# Recognition of Cas2 by a nanobody

The target was the CRISPR-associated endoribonuclease Cas2: MDLNGYRIMWLFVFFDLPTETKKDRRNASQFRGNLLKDGFSMMQFSVYIRHCASSESADVHEKRIHQLLPPMGKVSILRITDKQFGNIMNFWGKAEVPKAPQPTQLELF

The starting nanobody, numbered sequentially along its chain, was: QLQLVESGGGLVQAGGSMRLSCAASRNVFFPWMGWHRQAPGKQRELVAKIEFSKTDYADSVKGRFTISRDNTKNTVYLQMNSLKVEDTAVYYCAAYWGEDRRFYWGQGTQVTVSS

Every structure and outcome was computed by a prediction model, and none was measured in the laboratory.

## CDR1 and the target surface around Met43

With Phe29Gln + Tyr96Asp in place, predicted binding was far weaker than for the starting design, which served as the template. In CDR1, Phe29 had nestled against target Trp10, Met43, Ile49 and Phe85, its backbone hydrogen-bonded to that of Met42. In CDR3, Tyr96 had touched target Trp92. The variant could not be placed reliably, perhaps because polar groups suited these hydrophobic surfaces poorly.

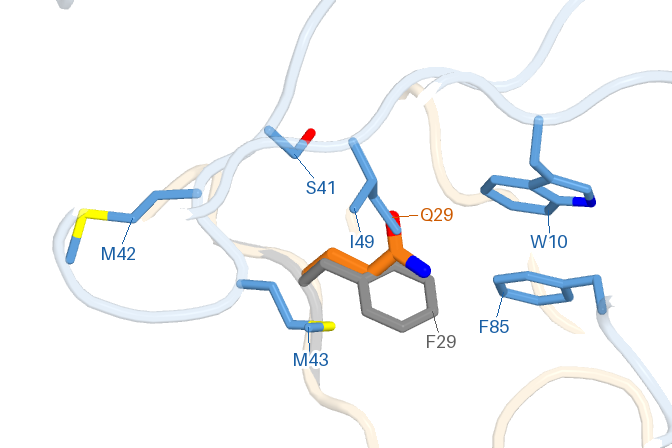
Phe29Gln is overlaid on the template pose near target Trp10, Met43, Ile49 and Phe85 (old side chain gray, new orange, target blue). In every panel, a dashed line is a polar contact in that particular model; the discussion ignores those that don't recur across predictions.

With Phe29Val alone, the binder was predicted to bind far less avidly, again without a dependable pose. Valine is hydrophobic but short, so reach or aromatic shape probably mattered too.

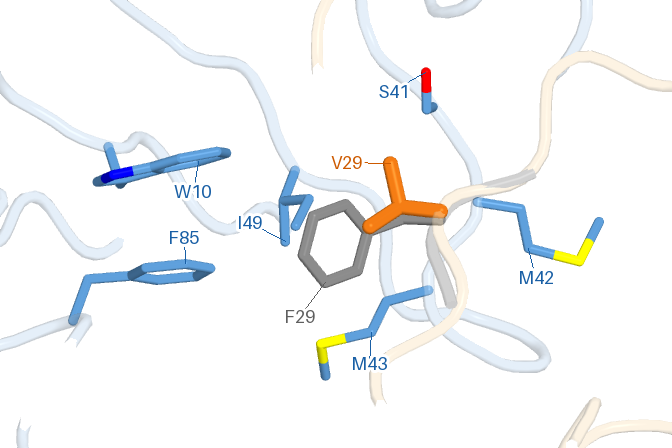
Phe29Val is shown with target Trp10, Met43, Ile49 and Phe85.

According to the model, Asn27Pro + Phe29Ser + Arg102Gly + Tyr104Arg likely diminished binding greatly. Asn27 had hydrogen-bonded to target Ser41, while Arg102 and Tyr104 had no lasting contacts. Losing Phe29 could have sufficed to explain the uncertain pose, although proline might also have distorted CDR1.

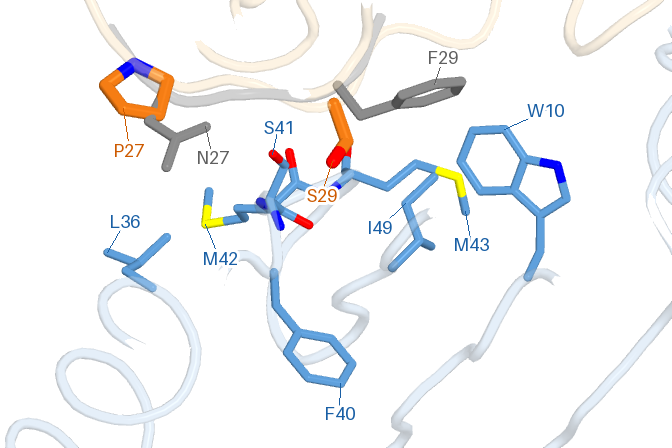
Phe29Ser + Asn27Pro is overlaid on the template pose near target Ser41, Met42 and Met43.

## The target's Trp92 region and the flanks of CDR1

Phe103Val appeared inconsequential for predicted binding. The CDR3 ring had rested on target Trp92 and Pro98, and valine kept neither contact. The binder shifted and its Asn27 gained a hydrogen bond to the backbone of target Phe40, possibly in compensation.

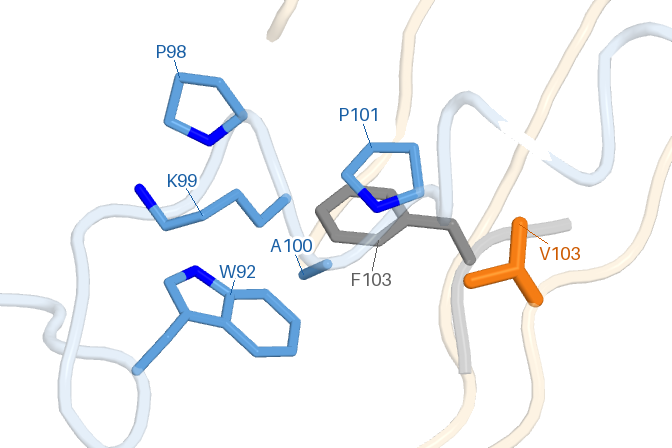
Phe103Val is shown with target Trp92 and Pro98.

For the Arg26Lys variant, expected binding was on par with the template's. The change conserved a positive charge in CDR1, and neither residue engaged the target consistently.

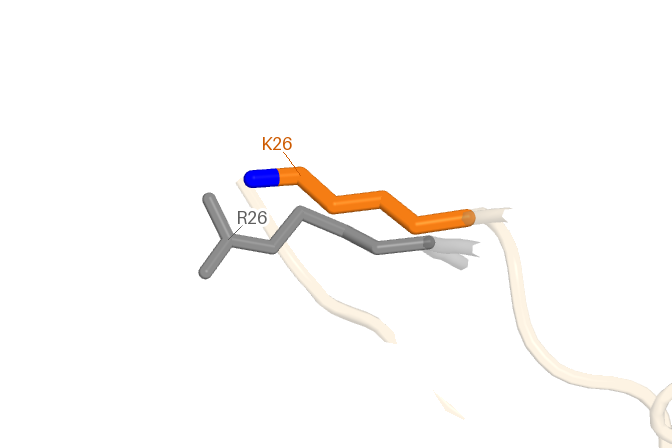
Arg26Lys is shown with no target residue close enough to draw.

With Trp32Val + Glu51Tyr in place, computed binding was far weaker. Trp32 in CDR1 had lain against target Trp92, and Glu51 in CDR2 against target Asn90. No reliable pose remained, which could have reflected the lost indole ring, the bulky tyrosine or both.

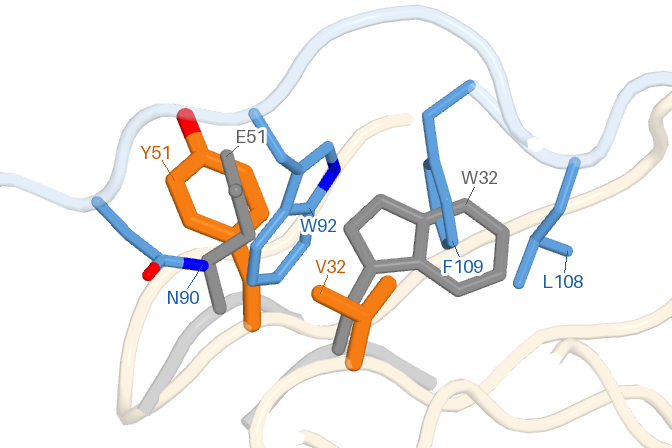
Trp32Val + Glu51Tyr is shown with target Asn90 and Trp92.

With Phe30Lys, the binder was expected to bind far less avidly. Its placement became uncertain, yet Phe30 had no persistent target partner, so contacts did not explain the loss. The ring may have supported the shape of CDR1.

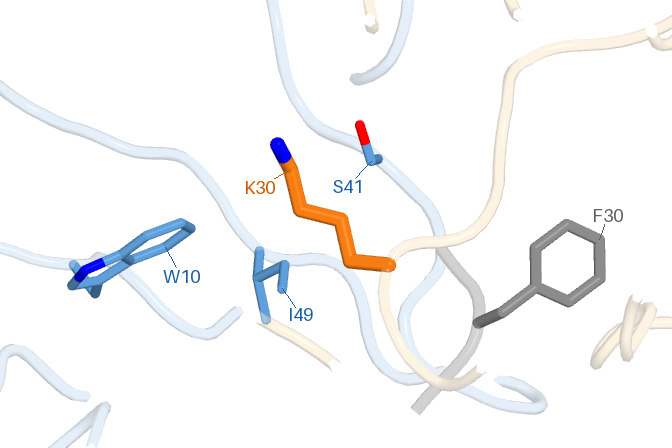
Phe30Lys is shown with target Trp10, Ser41 and Ile49.

By the model's account, Asn27Tyr + Glu51His + Ser53Thr + Tyr96Val likely had no effect on binding. In a shifted pose, Tyr27 traded the hydrogen bond with target Ser41 for contact with Leu36 and a backbone bond with Met42. His51 stayed beside target Asn90, and Val96 touched target Trp92 and Pro98. Thr53 merely leaned on target Gly86, whereas serine had hydrogen-bonded to it and touched Phe85. Gains and losses may have cancelled.

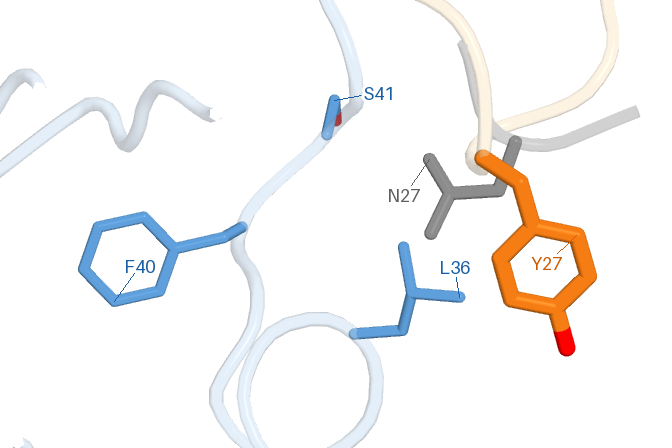
Asn27Tyr is shown with target Leu36, Phe40 and Ser41.

Glu51Leu + Arg101Ala appeared neutral for modelled binding. Leu51 only grazed target Asn90, Trp92 and Glu96, and binder position 101 had no regular partner before or after. As the pose moved, Phe103 left target Trp92 for Ala100 and Pro101. Neither charge seemed essential in this template.

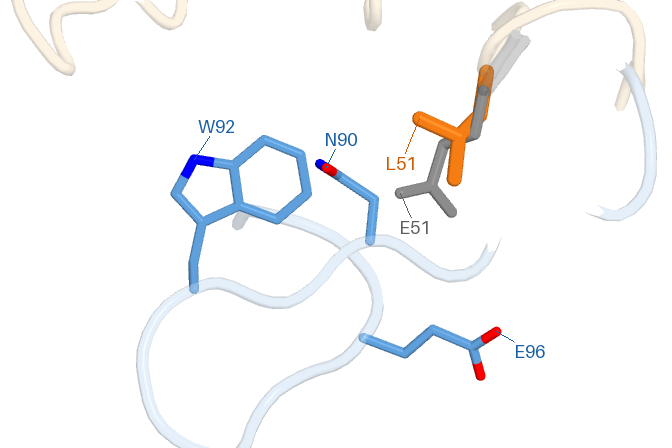
Glu51Leu is shown with target Asn90, Trp92 and Glu96.

For the Phe103Met variant, expected binding matched the template's. Methionine kept target Pro98 and exchanged Trp92 for Pro101. Like valine, it suggested that position 103 did not need a ring.

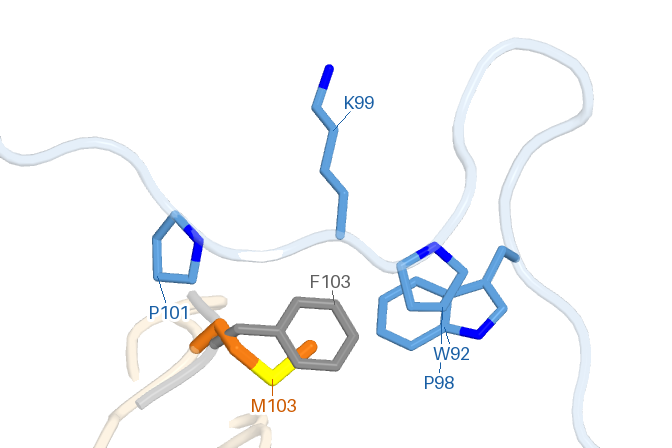
Phe103Met is shown with target Trp92, Pro98 and Pro101.

## CDR3 and the target's Met42 to Phe45

With Glu99Leu in place, predicted binding was about the same. Glutamate had touched target Met42 and Phe45 and hydrogen-bonded to the latter's backbone. Leucine lost that bond but kept both neighbours and added Gln44, so packing may have made up the difference.

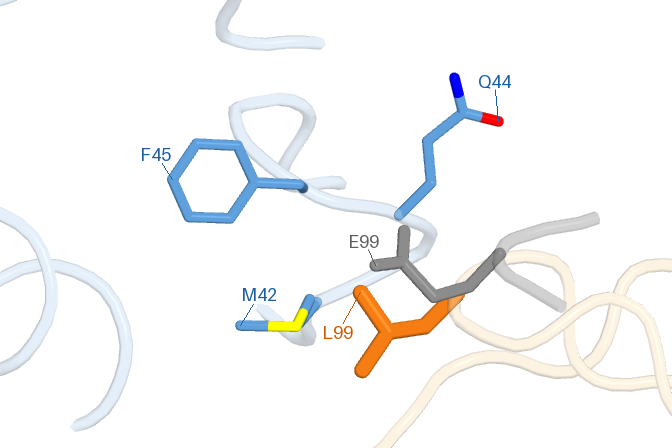
Glu99Leu is shown with target Met42, Gln44 and Phe45.

With Trp97Tyr, the binder was modelled as binding much as before. The smaller ring still met target Met42, apparently well enough. Binder Val28 joined it there, while Glu99 lost its hold on target Phe45.

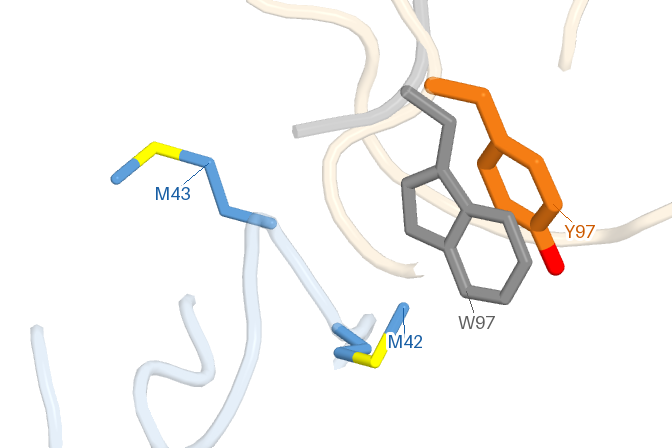
Trp97Tyr is shown with target Met42 and Met43.

## The loops around the target's Phe85 to Glu96

The model indicated that Trp32Tyr likely left binding unchanged. Tyrosine preserved the aromatic contact with target Trp92 and added Pro98, although binder Glu99 again parted from target Phe45. The starting design remained the template.

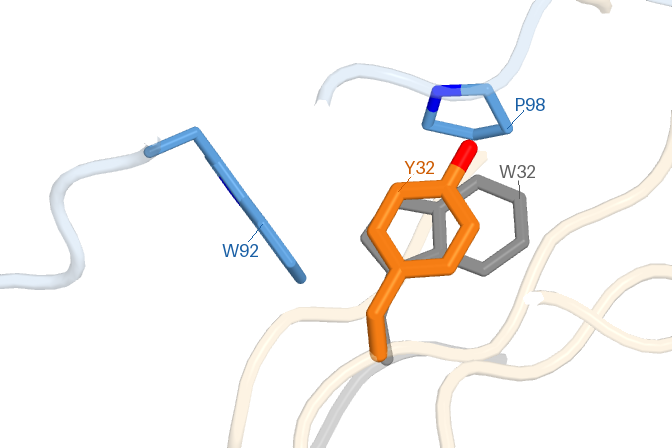
Trp32Tyr is shown with target Trp92 and Pro98.

Arg26Lys + Ser53Gly + Tyr96Leu + Gly98Gln appeared beneficial to predicted binding, and this variant became the template. Leu96 retained target Trp92, which Gln98 now touched as well. In the shifted pose, the backbones of Lys26, Asn27 and Gly53 hydrogen-bonded to target Ser41, Met42 and Gly86, respectively, while Phe29 lost target Trp10. A closer main-chain fit may have helped, but no single change could be credited.

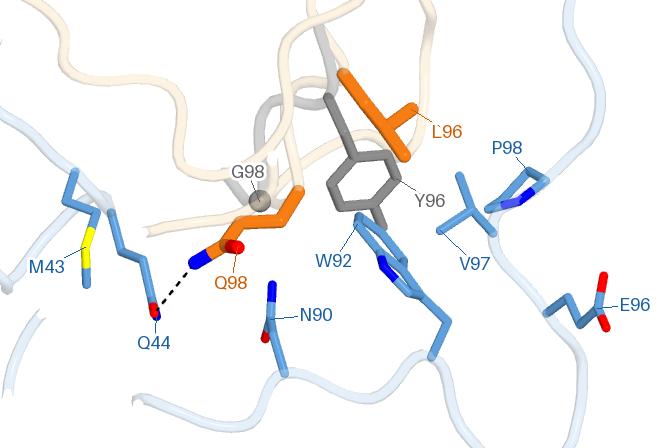
Tyr96Leu + Gly98Gln is shown with target Asn90, Trp92 and Pro98.

For the Phe52Tyr variant, expected binding was weaker than the new template's. Both CDR2 rings sat against target Met43, Phe85, Ile88 and Asn90, while in CDR1 the hydrogen bond to target Ser41 passed from Lys26 to Asn27. The ring's unchanged partners offered no explanation, but a hydroxyl may have been costly to bury in this largely nonpolar site.

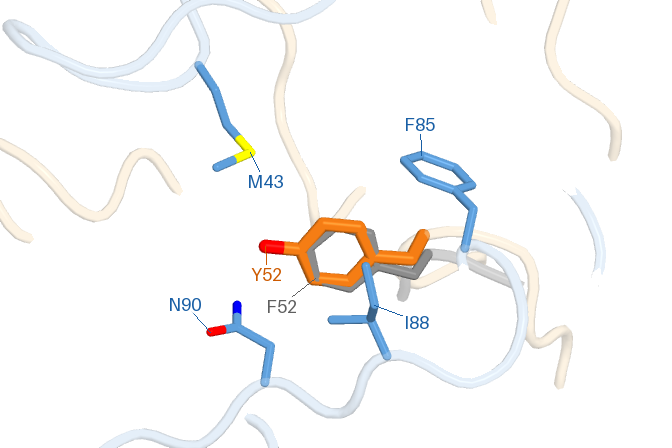
Phe52Tyr is shown with target Met43, Phe85, Ile88 and Asn90.

With Asp100Thr + Arg102His in place, predicted binding was stronger, and both changes entered the template. Neither CDR3 position held the target steadily before or after. However, Trp97 gained contact with target Gln44, and Gln98 formed a hydrogen bond to target Asn90. The benefit was plausibly indirect, through the conformation of the loop.

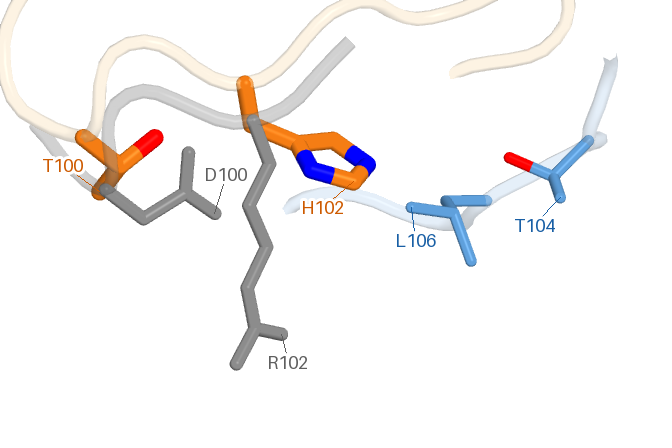
Asp100Thr + Arg102His is shown with target Thr104 and Leu106.

With Phe52Ser, the binder was predicted to bind far less avidly, and no convincing pose emerged. Small, polar serine presumably could not cover target Met43, Phe85, Ile88 and Asn90 as the phenyl ring had.

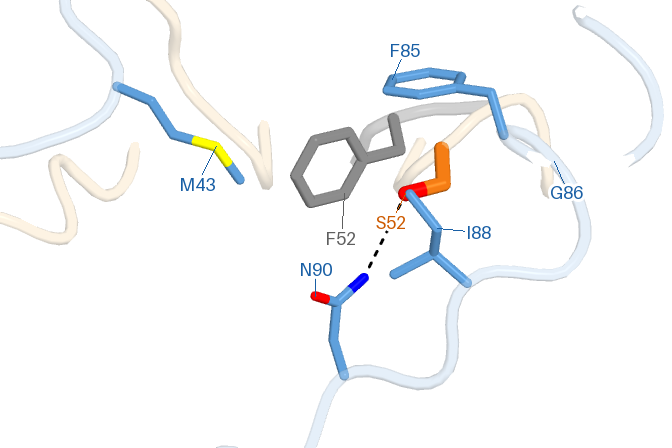
Phe52Ser is shown with target Met43, Phe85, Ile88 and Asn90.

According to the model, Phe29Gly likely diminished binding severely. Glycine removed the ring that had met target Met43, Ile49 and Phe85, leaving the pose in doubt. The template's newer contacts apparently could not compensate.

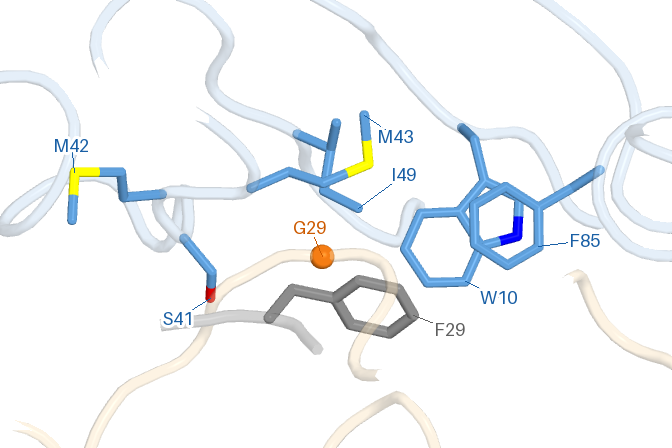
Phe29Gly is overlaid on the template pose near target Met43, Ile49 and Phe85.

Trp32Glu appeared beneficial to computed binding and was carried forward. In this template Trp32 no longer had a steady target contact, and glutamate made none either. Binder Arg101 gained a salt bridge with target Glu96, while Lys54, Leu96 and Phe103 lost contact with target Asn87, Trp92 and Lys99, respectively. Replacing the bulky ring may have let CDR3 settle differently.

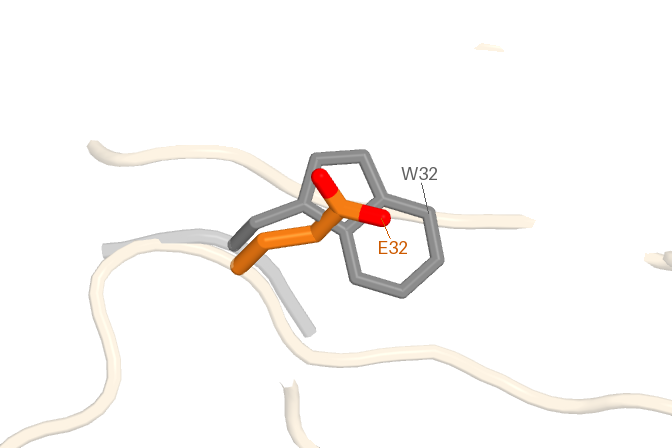
Trp32Glu is shown with no target residue close enough to draw.

## The whole interface

The best design carried Arg26Lys + Trp32Glu + Ser53Gly + Tyr96Leu + Gly98Gln + Asp100Thr + Arg102His. It had a confidently modelled interface and was predicted to bind far better than the starting nanobody.

Its sequence was: QLQLVESGGGLVQAGGSMRLSCAASKNVFFPEMGWHRQAPGKQRELVAKIEFGKTDYADSVKGRFTISRDNTKNTVYLQMNSLKVEDTAVYYCAALWQETRHFYWGQGTQVTVSS

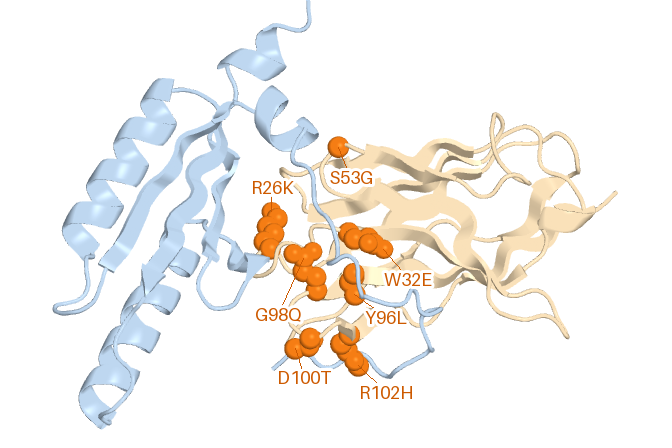
The final complex shows the target in pale blue and the binder in pale orange, with changed side chains as orange spheres.

Above all, the predictions favored phenylalanine at binder positions 29 and 52, both on the hydrophobic surface around target Met43 and Phe85. Around these rings, the best design used backbone hydrogen bonds from positions 26, 27 and 29 to target Ser41 and Met42, and from Gly53 to target Gly86. Its CDR3 set aromatic Trp97 against target Met42 to Gln44, the amide of Gln98 against target Asn90 and Trp92, and positively charged Arg101 opposite target Glu96. Threonine and histidine were favored as a pair at positions 100 and 102.

Binder positions 97, 99 and 103 tolerated the replacements tried. Position 32 accepted tyrosine while it touched target Trp92, and glutamate was preferred to tryptophan once that contact had gone. The predictions argued against smaller or polar residues at 29, serine or even an added hydroxyl at 52, and lysine in place of Phe30, even though that ring had no steady contact with the target.